The target is large ribosomal subunit protein uL13 from Picrophilus torridus.

Target sequence: MIYIDASNHIYGRLSSYVAKKLLNGESITIVNASKVVITGRKEFIIDKFNNLRNTGSIRKGPYYPKTADRILKRSIGDMLPKKKTHGMEALKRCMVYANVPKSLENKNFERIESAMNKKVTGFITLGEISKILGETYE

Starting minibinder sequence: DEELEGLSFFEVLDKYNLMAVFEQLMYGDSKAAKEFRRRKEELDDIEDFDERQREMLKAFKEVLKKYPDEFDEEVLKYFQ

Here is the predicted structure of the unmutated complex.
Amino acid sequence: MIYIDASNHIYGRLSSYVAKKLLNGESITIVNASKVVITGRKEFIIDKFNNLRNTGSIRKGPYYPKTADRILKRSIGDMLPKKKTHGMEALKRCMVYANVPKSLENKNFERIESAMNKKVTGFITLGEISKILGETYE
Amino acid sequence: DEELEGLSFFEVLDKYNLMAVFEQLMYGDSKAAKEFRRRKEELDDIEDFDERQREMLKAFKEVLKKYPDEFDEEVLKYFQ
């Protein structure tokens, strides 16, 4: 079991790293998904996520997930061959939490250096996105 | 580009700030989104992770070029 503290990790890089480890047979628990970052212009990112929420509500299919843990787990799943049994099983070995649950407070969490955000500006967290997705439009 | 050598699909998207565009393709209902998802689903038959990543990037680029009216100019700059 690999325990990852996702704080200040870049969304896509972390997702790709985790997906590759899961396909190699690893089991992974991720905490602090709300502190994962998406890099880029904040207003651009918010606009795209707002459009996804509204589009799903109007037409068809399941709504885009609104919590940071579900958003991150779906991104990891997007890197897996989910039409294949081993891809589906790989995703089941991944547990994601928005914060740190009390039962895991004493675990030794890793940080993935290649996925760490080094910017001081030009990013938004999944927690901030989750708040926006949960406001007004619910 | 030479700086893309060795980068996975998501690493390229992070570098060019395109992860929100990827979400648009995966979960939207536009022509580009529907085509991208169909193509990505076909790539599930590729067992090698790195090869599948390269094919996803190729599909992403092709869809952006095919439906340019769906994307902002700042997105298209990186692939034109």

All structures and changes in binding described here are computed predictions, not measurements.

With the binder edits Glu41Arg and Phe49Tyr, predicted affinity stays near that of the starting design. Residue 41 rests against target Lys83 with either charge. Tyr49 keeps the ring's contacts with target Ala19, Lys20 and Leu23 and adds hydrogen bonds to target Ser16, with no evident net gain. Neither edit is kept.

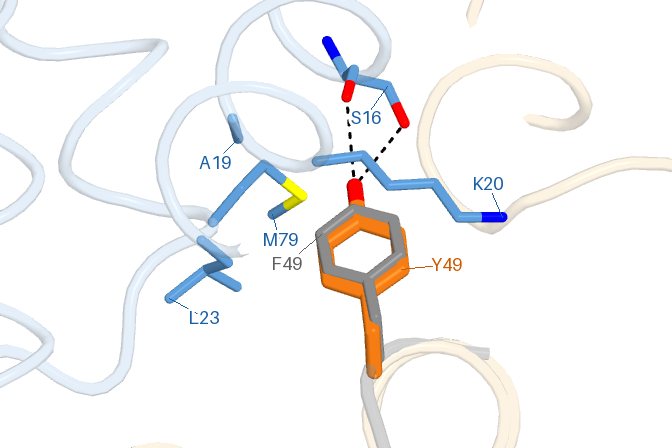
Phe49Tyr beside target Ser16, Ala19, Lys20 and Leu23, with the old side chain gray, the new one orange and target residues blue. Each close-up shows one of several predicted models, with close polar atoms joined by dashes; only those that persist from model to model count as bonds in the text.

The combined Phe10Trp and Glu23Asp change hurts modelled binding and is dropped. Trp10 still touches target Ser16 and Met79 but loses Gly12 and Ser15, while binder Phe9 and Met56 lose contact with Met79. The shorter Asp23 gains a salt bridge to target Arg74 but no longer lies against target Tyr11 and Phe49. Either edit could be responsible.

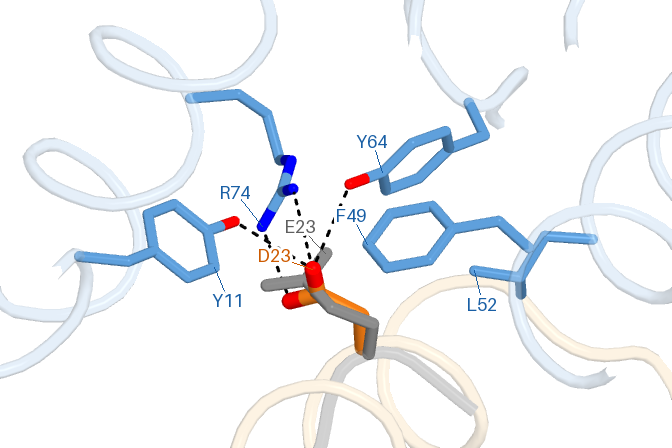
Glu23Asp with target Tyr11, Phe49, Tyr64 and Arg74.

Per the model, Arg52Tyr probably lowers affinity for the target. Arginine donates a hydrogen bond to the backbone of target Met79, whereas tyrosine only lies along Met79, Leu80 and Pro81. Binder Asp44 and Asp45 also lose their polar links to target residues Lys82 through Lys84, suggesting that the ring unsettles the fit against this loop. Arg52 stays.

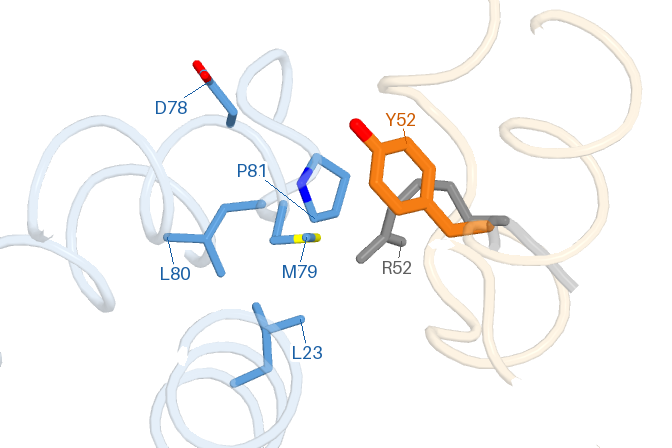
Arg52Tyr with target Met79, Leu80 and Pro81.

The Met19Leu candidate is predicted to perform worse than the best design so far and is discarded. Both side chains touch target Tyr11 and Gly12, but with leucine, binder Phe9, Phe10 and Asp14's neighbor on the following loop, Asn17, lose contacts with target Met79, Ser16 and Thr39, respectively. A branched side chain may sit less easily here than flexible methionine.

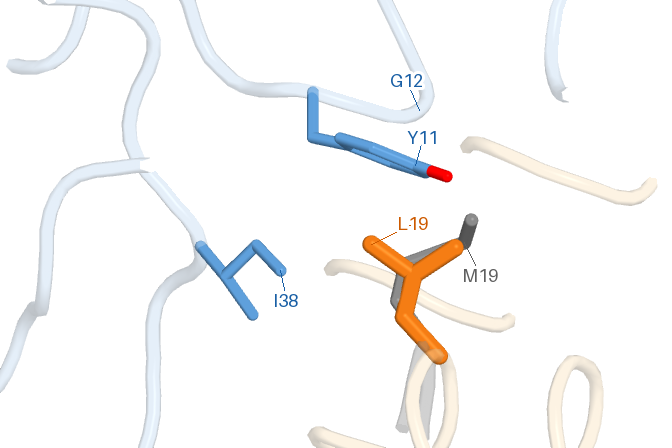
Met19Leu with target Tyr11, Gly12 and Ile38.

Glu41Ser with Asp72Thr has essentially no effect on computed binding. Ser41 forms a hydrogen bond to target Lys83, while Thr72 gives up the aspartate's marginal contact with target Phe44 and Lys48. Both positions appear tolerant, and neither edit is carried forward.

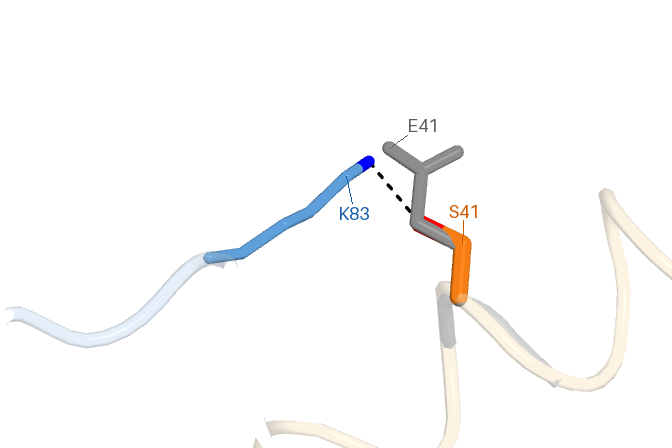
Glu41Ser with target Lys83.

Following Met26Leu and Tyr27His, predicted affinity decreases relative to the best design so far. Leu26 still meets target Asp78, and His27 reproduces the tyrosine's contacts with target Tyr64, Arg74 and Asp78, so the local contacts do not explain the result. Farther away, the binder's first helix loses some interactions and gains others. The pair is set aside.

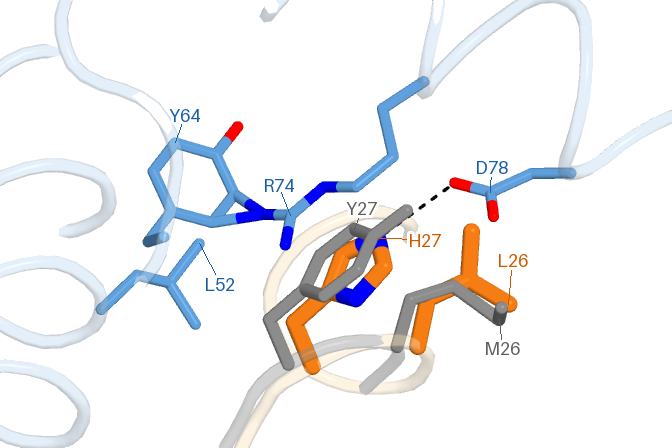
Met26Leu and Tyr27His with target Leu52, Tyr64, Arg74 and Asp78.

The Phe9Ile and Glu11Gln change is neutral for modelled binding and is not adopted. Isoleucine takes over the contact with target Met79, suggesting that position 9 does not need an aromatic ring. Gln11 only grazes target Arg13, against which the glutamate rests.

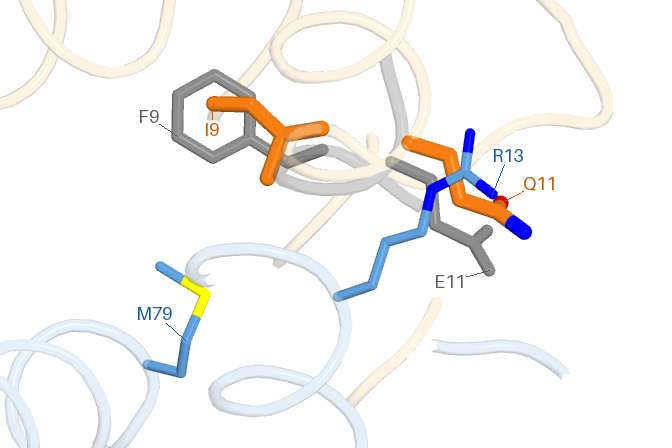
Phe9Ile and Glu11Gln with target Arg13 and Met79.

According to the model, Glu47Asp probably does not alter affinity. This binder loop residue exchanges a hydrogen bond to target His86 for a salt bridge to target Lys84, plausibly an even trade. Glu47 is retained.

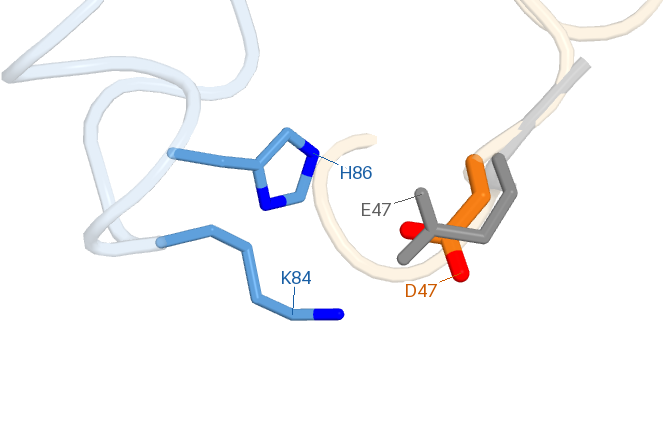
Glu47Asp with target Lys84 and His86.

Against the target, the Glu23Lys candidate is expected to do worse than the best design so far. Lysine turns an apparent repulsion from target Asp78 into a salt bridge, but gives up the hydrogen bond to target Tyr64 and the contact with target Phe49. The binder's first helix also loses contacts. Pairing one charge seems not to repay the wider disruption, and Glu23 stays.

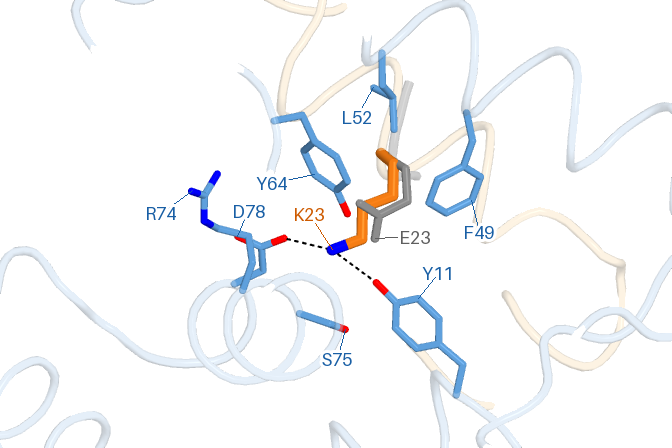
Glu23Lys with target Tyr11, Phe49, Tyr64 and Asp78.

Asn17Gly improves predicted binding, and this candidate becomes the best design so far. Asparagine hydrogen-bonds to target Thr39 and rests on Thr39 and Gly40, which glycine scarcely reaches. Binder Phe49 gains a contact with target Ser16, but the contacts alone do not account for the improvement. Glycine allows backbone angles that are difficult for other residues, so it may let this binder loop seat the adjoining helices more comfortably.

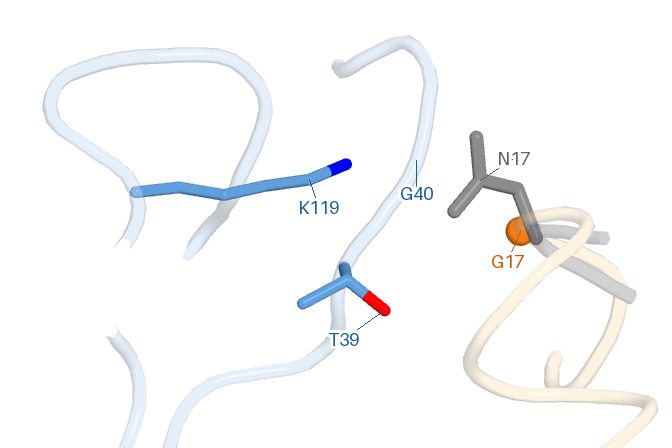
Asn17Gly with target Thr39, Gly40 and Lys119.

Computed affinity decreases when Arg52Lys is added to the Gly17 design. Lysine keeps the charge but bonds to the backbone of target Leu80 instead of Met79, and it leaves Pro81. Binder Asp44 also loses contacts with target Pro81 and Lys83. Together with the tyrosine result, this suggests that the loop suits arginine's long reach and flat, charged tip. The edit is dropped.

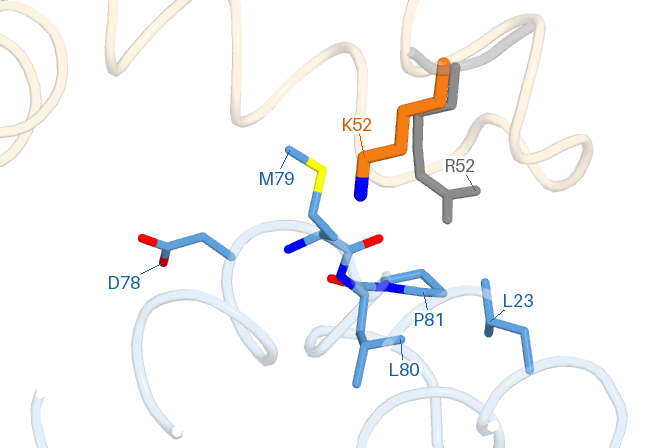
Arg52Lys with target Met79, Leu80 and Pro81.

The Asp29Gln change is predicted to be neutral for binding and is not kept. A salt bridge to target Arg59 gives way to a faint contact with target Thr55, so that charge pair probably contributes little.

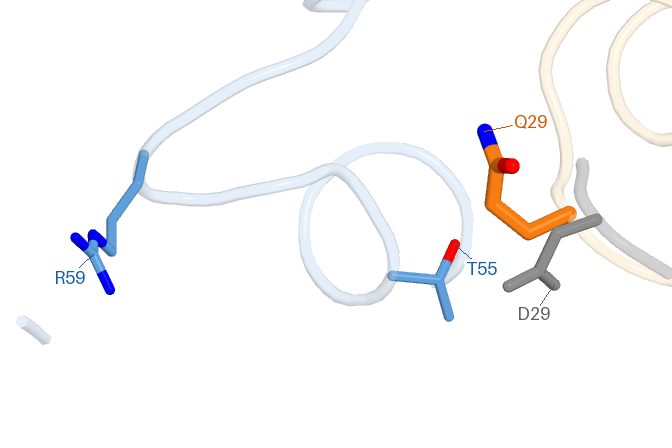
Asp29Gln with target Thr55 and Arg59.

Per the model, Glu41Leu probably leaves affinity unchanged. Leucine lies against target Lys83 without the salt bridge that glutamate makes in the Gly17 design. As in the arginine and serine candidates, charge at this position seems to matter little. Glu41 remains.

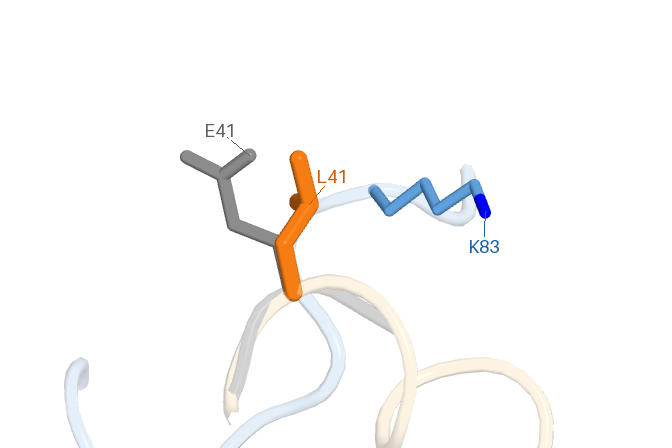
Glu41Leu with target Lys83.

The Met19Arg candidate performs worse in the prediction than the best design so far. Arginine keeps contact with target Tyr11 and reaches target Ser75 with a hydrogen bond, but loses Gly12. Given the leucine result, the site appears to prefer a side chain that is both nonpolar and unbranched, and methionine is retained.

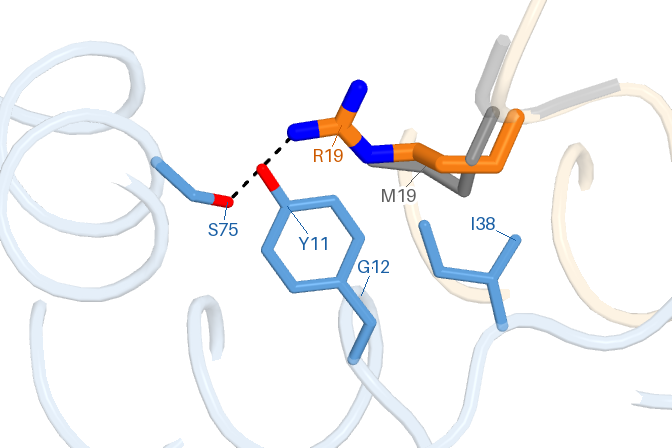
Met19Arg with target Tyr11, Gly12 and Ser75.

Phe49Val weakens modelled binding and is discarded. The binder's phenylalanine spans target Ser16, Ala19, Lys20, Leu23 and Met79, whereas valine reaches only Lys20. Since the earlier tyrosine candidate holds its ground, the likely requirement is a ring large enough to cover this patch.

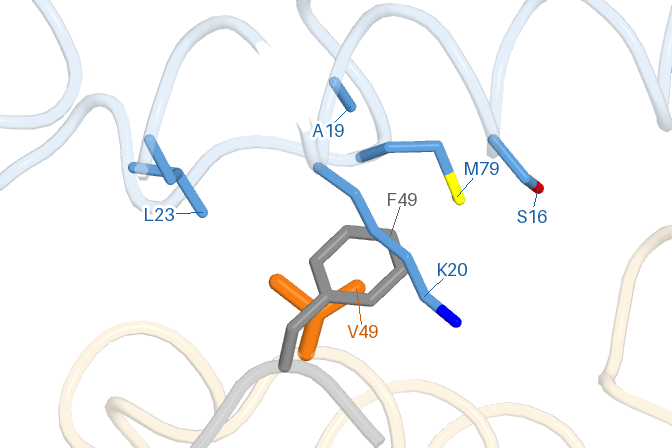
Phe49Val with target Ser16, Ala19, Lys20, Leu23 and Met79.

After Phe10His and Glu23Arg, predicted affinity falls below that of the best design so far. His10 touches target Gly12, Ser16 and Met79 with a smaller, more polar ring. Arg23 keeps hydrogen bonds to target Tyr11 and Tyr64 and pairs with Asp78, but loses target Phe49. The two effects cannot be separated, although the result echoes that of lysine at position 23. Neither edit is kept.

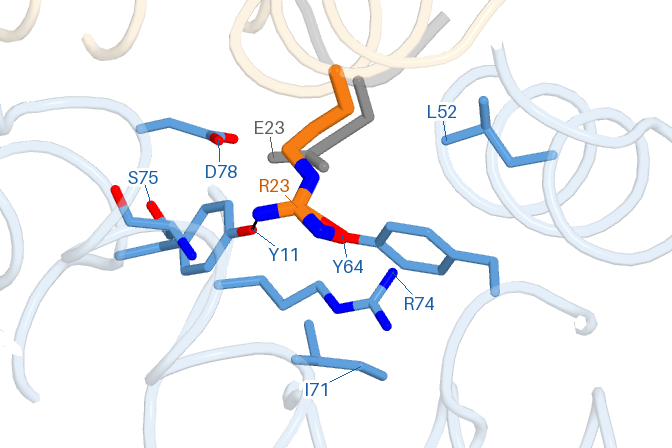
Glu23Arg with target Tyr11, Tyr64, Arg74 and Asp78.

The Tyr27Asp and Gln53Trp change helps predicted binding, and both edits are carried forward. Asp27 stays against target Tyr64 and Arg74 and forms a salt bridge with the latter, although the tyrosine's hydrogen bond to target Asp78 is replaced by a close approach of like charges. Trp53 rests on target Met79, as glutamine does, and adds a hydrogen bond to its backbone. Binder Leu18 and Phe22 gain contacts with target Phe44 and Met79, respectively, while binder Glu23 moves a hydrogen bond from target Tyr64 to Ser75. The gain could come from either edit or both.

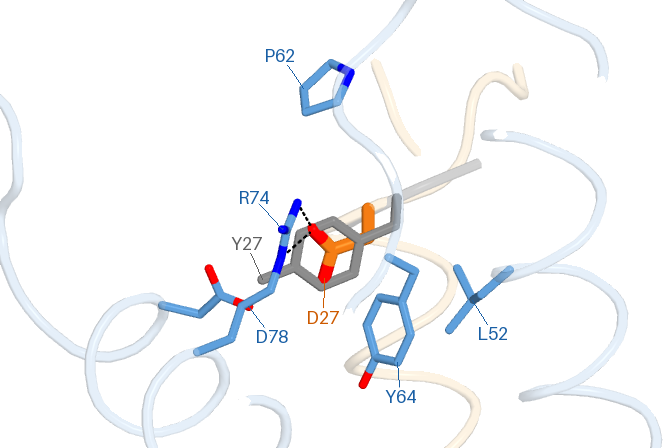
Tyr27Asp with target Tyr64, Arg74 and Asp78.

The best design overall carries Asn17Gly, Tyr27Asp and Gln53Trp. It is predicted to bind better than the starting design, and its interface is modelled with confidence.

Final sequence: DEELEGLSFFEVLDKYGLMAVFEQLMDGDSKAAKEFRRRKEELDDIEDFDERWREMLKAFKEVLKKYPDEFDEEVLKYFQ

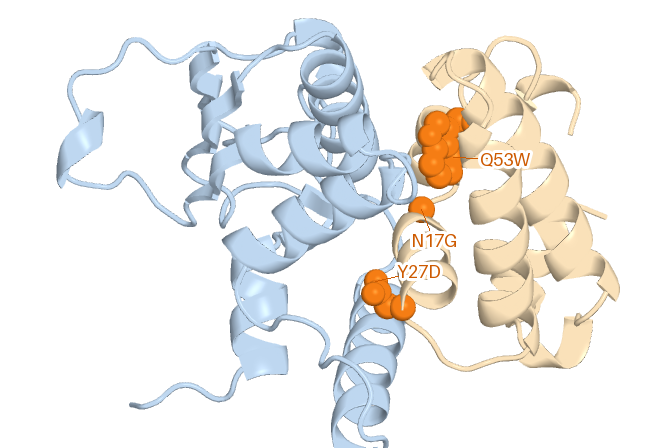
The final complex, with the target pale blue, the binder pale orange and side chains that differ from the start as orange spheres.

The predictions favor a binder that covers the target's helices with well-fitted nonpolar side chains: phenylalanine at position 10 against target Gly12, Ser16 and Met79, methionine at 19 against target Tyr11 and Gly12, and an aromatic ring at 49 over target Ala19 and Lys20. They also favor glycine in the binder loop at 17, glutamate at 23 beside target Tyr11, and arginine at 52 against target Pro81. Aspartate at 27, facing target Arg74, and tryptophan at 53 are favored as a pair. In the final design it is Trp53, rather than Arg52, that bonds to the target's Met79 backbone.

Binder positions 9, 11, 29, 41, 47 and 72 tolerate the substitutions tried. The predictions argue against a branched or charged residue at 19, a small one at 49, lysine or tyrosine at 52, and leucine at 26 combined with histidine at 27. They also disfavor a positive charge at 23 despite the nearby target Asp78, so a new salt bridge or hydrogen bond is best weighed against the contacts it displaces.